The target is formate dehydrogenase from a Gammaproteobacteria bacterium.

Target sequence: MTRPVKMINQIALNMSANGSHDEVALQVAQHLEKFWTGTMKTRVIKQCSIENTEFSLISRKALHYLEAMQKAKPS

Starting minibinder sequence: SLEEKILKVADILEKTVDDIKHLMSKQEEKDIREIIKRIRKTAKTDPKYALIALNALINVLKQIPEEAAKRQ

Backbone model:
């Protein structure tokens, strides 16, 4: 189950020229919100909280934004 | 057009998933097919973002059989 880590790192790399680390991290989070299933988002957020060593710095920031986005949903 | 190219590659990826689904879990297959569905829906309105999702998926789908081959 390491494939979501590889996907988010690749997405972050593909967006890395778009701006600062924080701007790119937010764009990655928005990307995951748009394309990833709830199952994938929940699993990858949990995986990063347990062990983040394989996640790039941009990916880690993106997952913090993504987690905040999930908590802000009215349902 | 970029939309047409994205849709053609999405078709190829669906066939790739069919070919290698025995190397992934049922949940992984389901998640990947849903991502492809969302790529198709996004291809017209936001093709740049659909392309980024497509490229990330291509890389993961290439690695699945390579990982299986290494264990041989």
């Amino acid at each position: 189950m390491t494939r979501p880590v590889k996907m988010i790192n690749q997405i972050a790399l593909n967006m890395s020229a778009n701006g600062s680390h924080d701007e790119v991290a937010l764009q990655v989070a928005q990307h995951l919100e748009k394309f990833w299933t709830g199952t994938m988002k929940t699993r990858v957020i949990k995986q990063c909280s347990i062990e983040n060593t394989e996640f790039s710095l941009i990916s880690r920031k993106a997952l913090h934004y993504l987690e905040a986005m999930q908590k802000a949903k009215p349902s | 057009s970029l939309e047409e190219k994205i849709l053609k590659v999405a078709d190829i990826l669906e066939k790739t998933v069919d070919d290698i689904k025995h190397l992934m879990s049922k949940q992984e297959e389901k998640d990947i097919r849903e991502i492809i569905k969302r790529i198709r829906k996004t291809a017209k309105t936001d093709p740049k973002y659909a392309l980024i999702a497509l490229n990330a998926l291509i890389n993961v789908l290439k690695q699945i059989p390579e990982e299986a081959a290494k264990r041989q």

Every structure here is predicted, and each verdict on binding is computed from those models rather than measured.

## Variant 1: R38M

We begin with R38M, in the binder's second helix, where arginine lies against target F35 and hydrogen-bonds to the backbone of target W36. The variant scores below its parent, the starting design. Methionine still reaches F35 but loses the hydrogen bond, and a purely greasy side chain may suit this spot poorly.

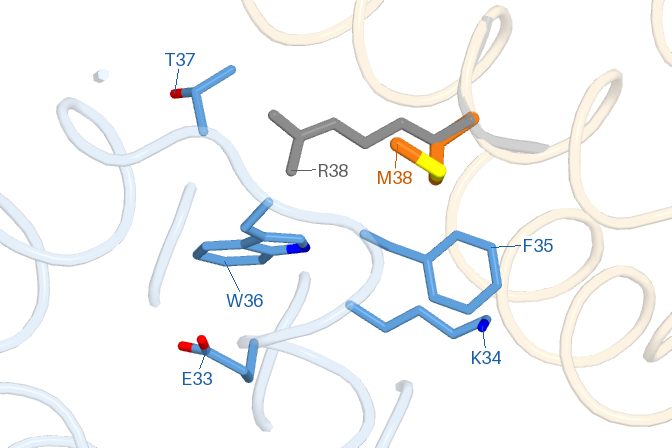
R38M beside target F35 and W36, with the old side chain gray, the new one orange and target residues blue. Each close-up shows one of several predicted models, with close polar atoms joined by dashes; the text counts only contacts that most of the models share.

## Variant 2: I52V

I52V shortens a third-helix side chain that nestles among target I11, M15 and H31. The result is a large predicted loss. Valine only grazes M15, and binder Y49 and A56 lose their contacts with target M15 and I11, respectively. Although new contacts form elsewhere, this largely hydrophobic patch probably needs more reach than valine offers.

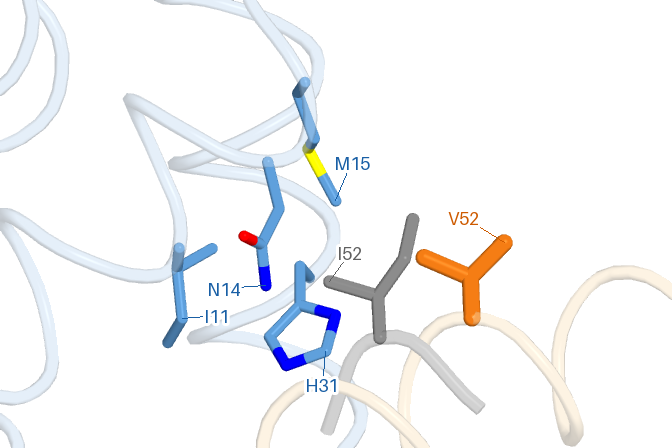
I52V with target I11, M15 and H31.

## Variant 3: T42K

Back on the second helix, T42K replaces a threonine that touches target K34 and F35. This swap is predicted to be harmful. Lysine keeps only the F35 contact, while target K34 pairs with binder D46. Placing one positive charge beside another is a plausible cost.

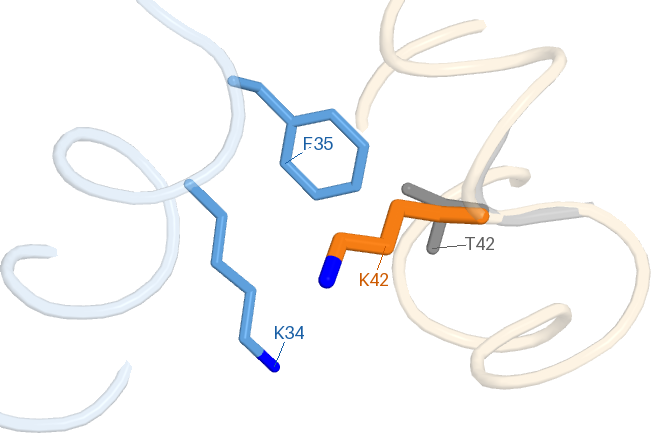
T42K with target K34 and F35.

## Variant 4: I35M

Binder I35, also on the second helix, rests against target M40. I35M is predicted to destabilize the complex. Methionine keeps M40 and adds target M7, but binder I52 parts from target I11, and binder V60 from target R3. Perhaps accommodating the longer hydrophobic chain disturbs the neighboring helix.

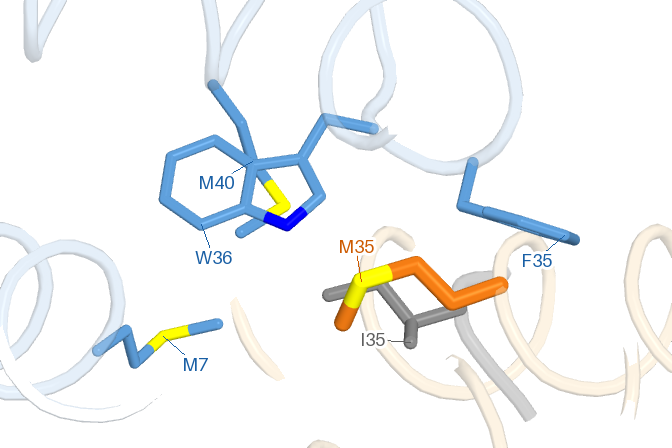
I35M with target M7 and M40.

## Variant 5: A53L

A53L enlarges a small third-helix residue that sits against target F35. It scores far below the parent, which is still the starting design. The prediction cannot place this binder reliably, so we have no new contacts to interpret. Leucine's forked shape may fit badly here, but that is a guess.

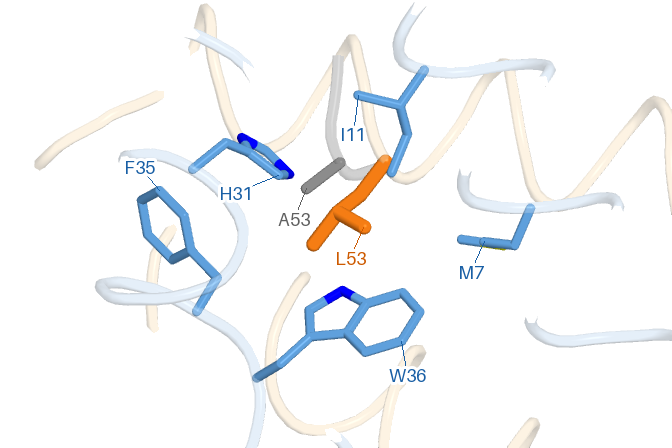
A53L with target M7, H31 and F35.

## Variant 6: I35Q/E67D

Now consider two swaps together, I35Q/E67D. The isoleucine touches target M40, and the third-helix glutamate forms a salt bridge with target R3. The pair brings a predicted gain and becomes the parent.

Both replacements keep those partners, while binder V60 loses touch with R3. The contacts don't explain the gain, and we cannot credit either swap alone.

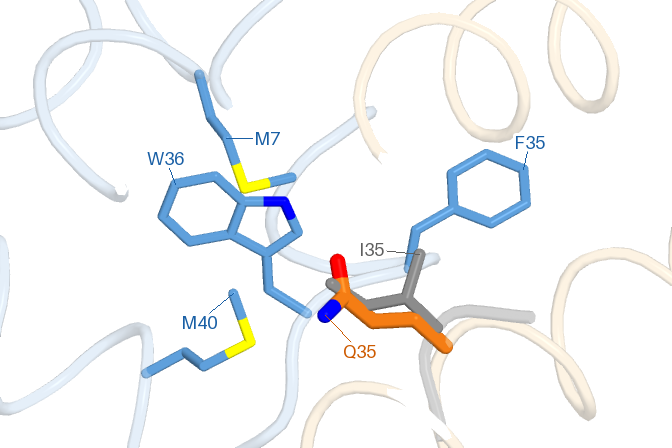
I35Q with target M7, W36 and M40.

## Variant 7: E28W

E28W removes another acid paired with target R3, this one on the second helix. The variant scores below the new parent. Tryptophan spreads across target R3, P4 and M40, and binder Q35 picks up target W36. Apparently the extra surface does not repay the lost salt bridge.

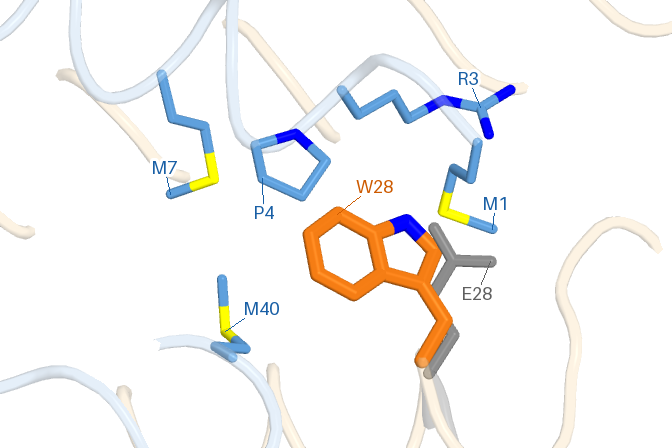
E28W with target R3, P4 and M40.

## Variant 8: I64L

On the third helix, I64L changes the branching of a side chain that leans on target R3. We get a predicted loss. Leucine still touches R3, but the salt bridge from binder D67 to that arginine disappears. Isoleucine's shape may help hold R3 where the acid can reach it.

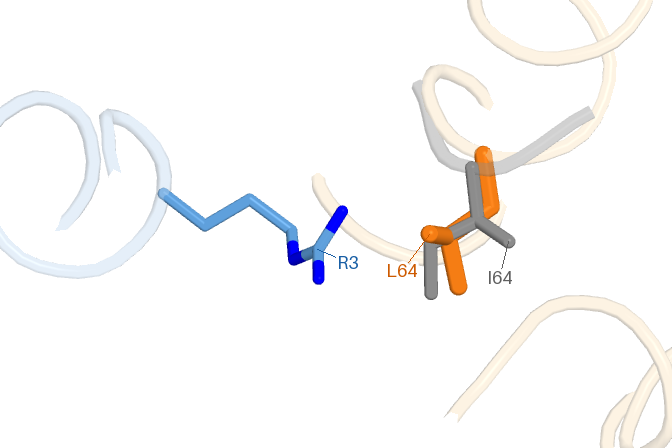
I64L with target R3.

## Variant 9: E28K

E28K reverses the charge of the second-helix glutamate that pairs with target R3. It is predicted to destabilize the complex severely. No trustworthy arrangement of the two chains emerges, so the contacts are unknown. The likely trouble is that attraction to the arginine has become repulsion.

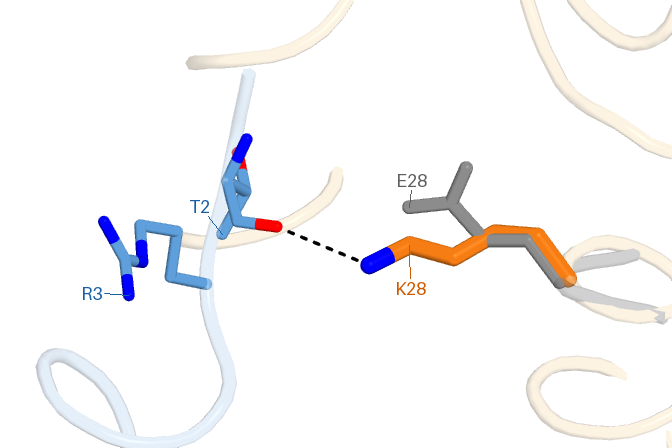
E28K with target T2 and R3.

## Variant 10: I39T

I39T puts a smaller, more polar residue where the second helix presses against target F35. The predicted loss is large. Threonine hardly reaches the ring, and binder Q35 shifts from target M40 to W36. That suggests hydrophobic cover on F35 helps seat this helix.

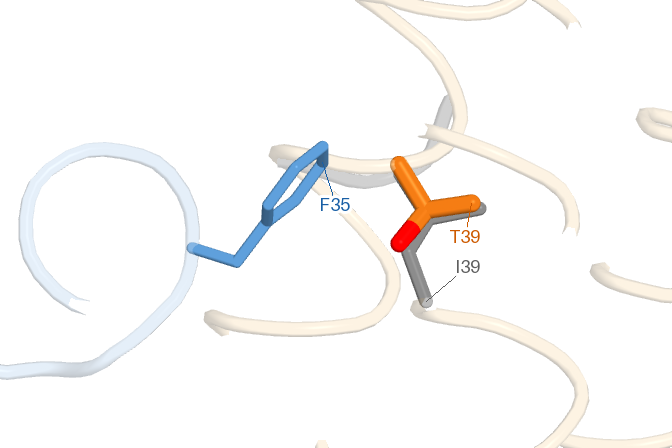
I39T with target F35.

## Variant 11: Y49D

With Y49D, a short acid replaces a third-helix tyrosine lying against target M15 and F35. The swap is predicted to stabilize the complex, and we carry it forward.

Aspartate gives up M15 but still touches F35, hydrogen-bonds to target H31 and forms a salt bridge with target K34. That lysine also pairs with binder D46 and leaves binder T42. Matching these polar groups seems worth more than the aromatic contact.

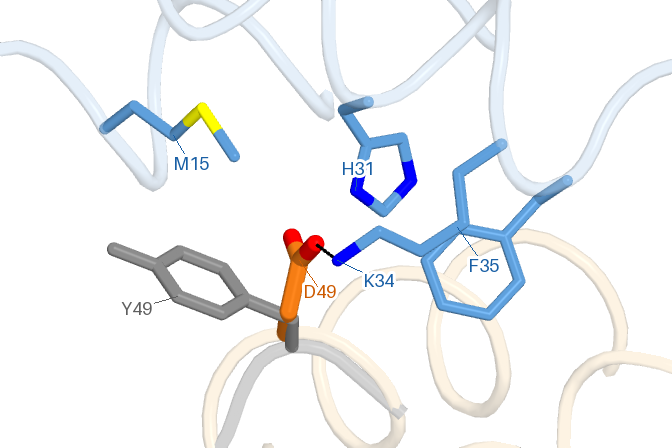
Y49D with target M15, H31, K34 and F35.

## Variant 12: A53H

A53H returns us to the third-helix alanine facing target F35. This variant scores above the parent and takes its place.

Histidine contacts target M7, H31 and F35 and hydrogen-bonds to H31, while binder A56 also gains M7. A flat ring with polar nitrogens may fit where leucine did not, though leucine was tested in a different parent.

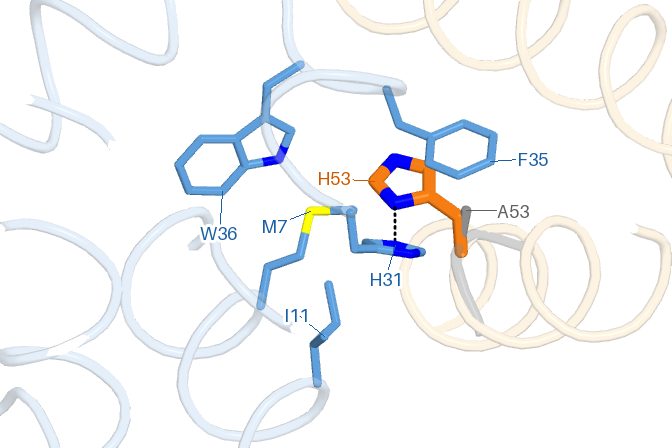
A53H with target M7, H31 and F35.

## Variant 13: Q35F

Q35F puts an aromatic ring in place of the second-helix glutamine touching target M40. It is predicted to be very harmful.

The ring reaches target M7, W36 and M40, but nearby contacts rearrange. Binder D31 loses its hydrogen bond and packing with target T37 and pairs with target R43, while binder Q27 leaves target T39. The bulk probably pushes the helix out of position.

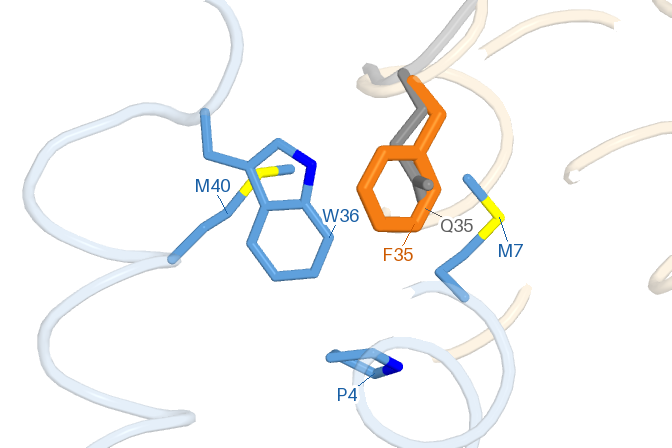
Q35F with target M7, W36 and M40, the old binder laid onto the new pose.

## Variant 14: Q35I/H53A

Q35I/H53A restores two starting residues. In the parent, the glutamine touches target M40, and the histidine engages target M7, H31 and F35. Together the swaps give a predicted loss, so the parent stays.

Isoleucine keeps M40, but alanine retains only F35, and the histidine's hydrogen bond is gone. This agrees with the earlier gain from A53H alone, without telling us what Q35I contributes.

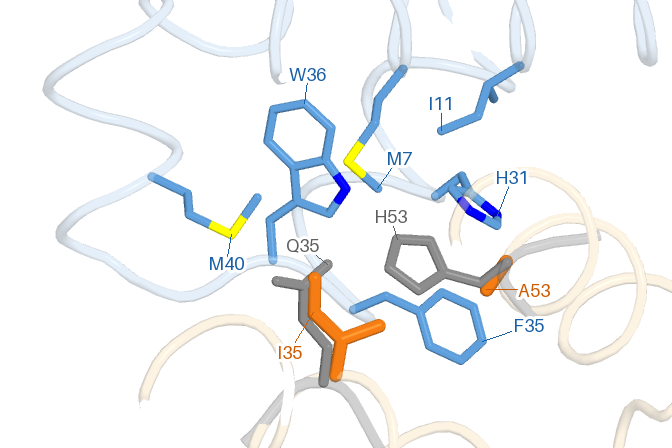
Q35I/H53A with target M7, H31, F35 and M40.

## Variant 15: Q27V/R38Q

Q27V/R38Q alters two second-helix residues: a glutamine against target T39, and the arginine that meets target F35 and the W36 backbone. The pair is predicted to be harmless, but with no clear gain it is not kept.

Valine just brushes T39, and the new glutamine touches target K34 and F35 without the backbone bond. That bond therefore looks dispensable here. Polarity may be what separates glutamine from methionine, although the second swap and changed parent blur the comparison.

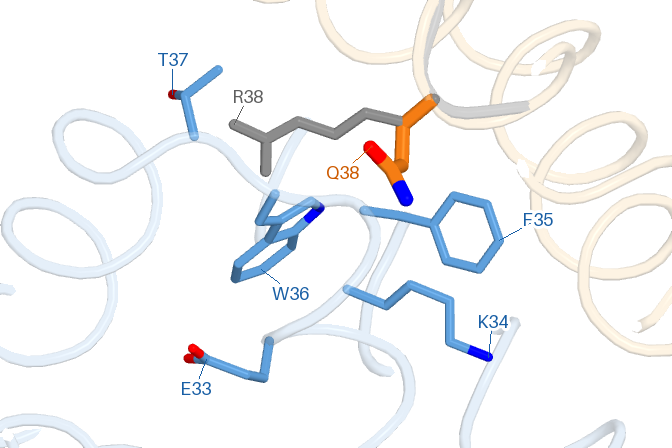
R38Q with target K34, F35 and W36.

## Variant 16: Q27L/I52F

Q27L/I52F changes the same glutamine beside target T39, along with the isoleucine among target I11, M15 and H31. It scores about level with the parent, which we retain.

Leucine keeps T39, and phenylalanine adds target N14 to the isoleucine's partners. However, binder H53 and A56 lose target M7, and binder N59 loses its hydrogen bond to target Q10. These changes may roughly cancel.

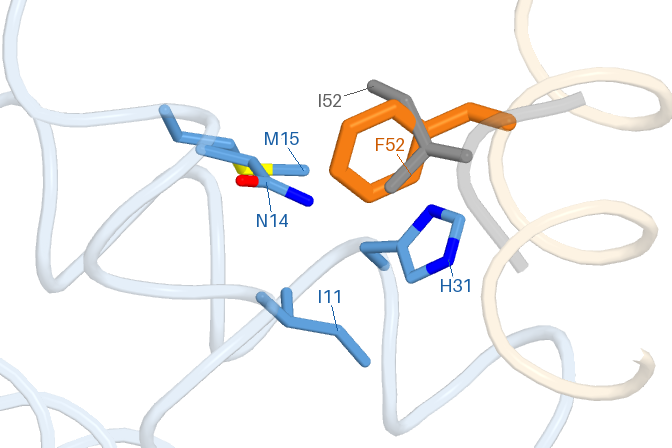
I52F with target I11, N14, M15 and H31.

## The final design and what the target wants

The best design is variant 12, which carries I35Q/Y49D/A53H/E67D. It scores far above the start, and its interface is predicted with confidence.

Final sequence: SLEEKILKVADILEKTVDDIKHLMSKQEEKDIREQIKRIRKTAKTDPKDALIHLNALINVLKQIPEDAAKRQ

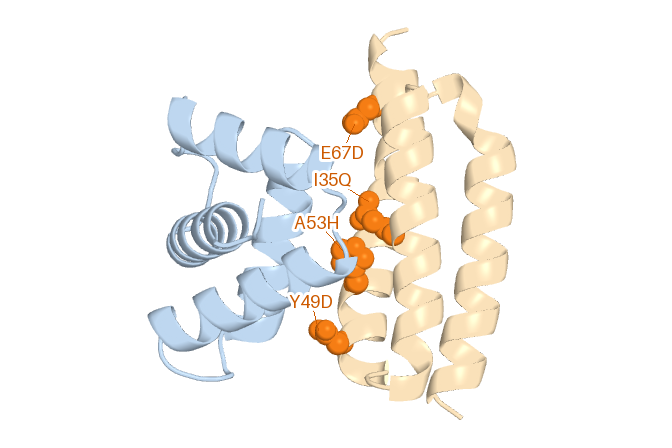
The final complex, with the target pale blue, the binder pale orange and side chains that differ from the start as orange spheres.

The predictions favor a hydrophobic center, with binder I39 covering target F35 and a side chain at least as large as isoleucine at binder position 52, facing target I11 and M15. Beside it they favor polar partners: binder H53 and D49 hydrogen-bonding to target H31, and binder D46 and D49 pairing with target K34. Around target R3, they favor acids at binder positions 28 and 67, with isoleucine at 64. Binder position 38 seems best kept polar, and glutamine serves at 35, though its own contribution is unresolved.

They disfavor shrinking binder residues 39 or 52, lysine at 28 or 42, leucine at 53 or 64, and larger hydrophobic side chains at 28 or 35, even when those touch more of the target.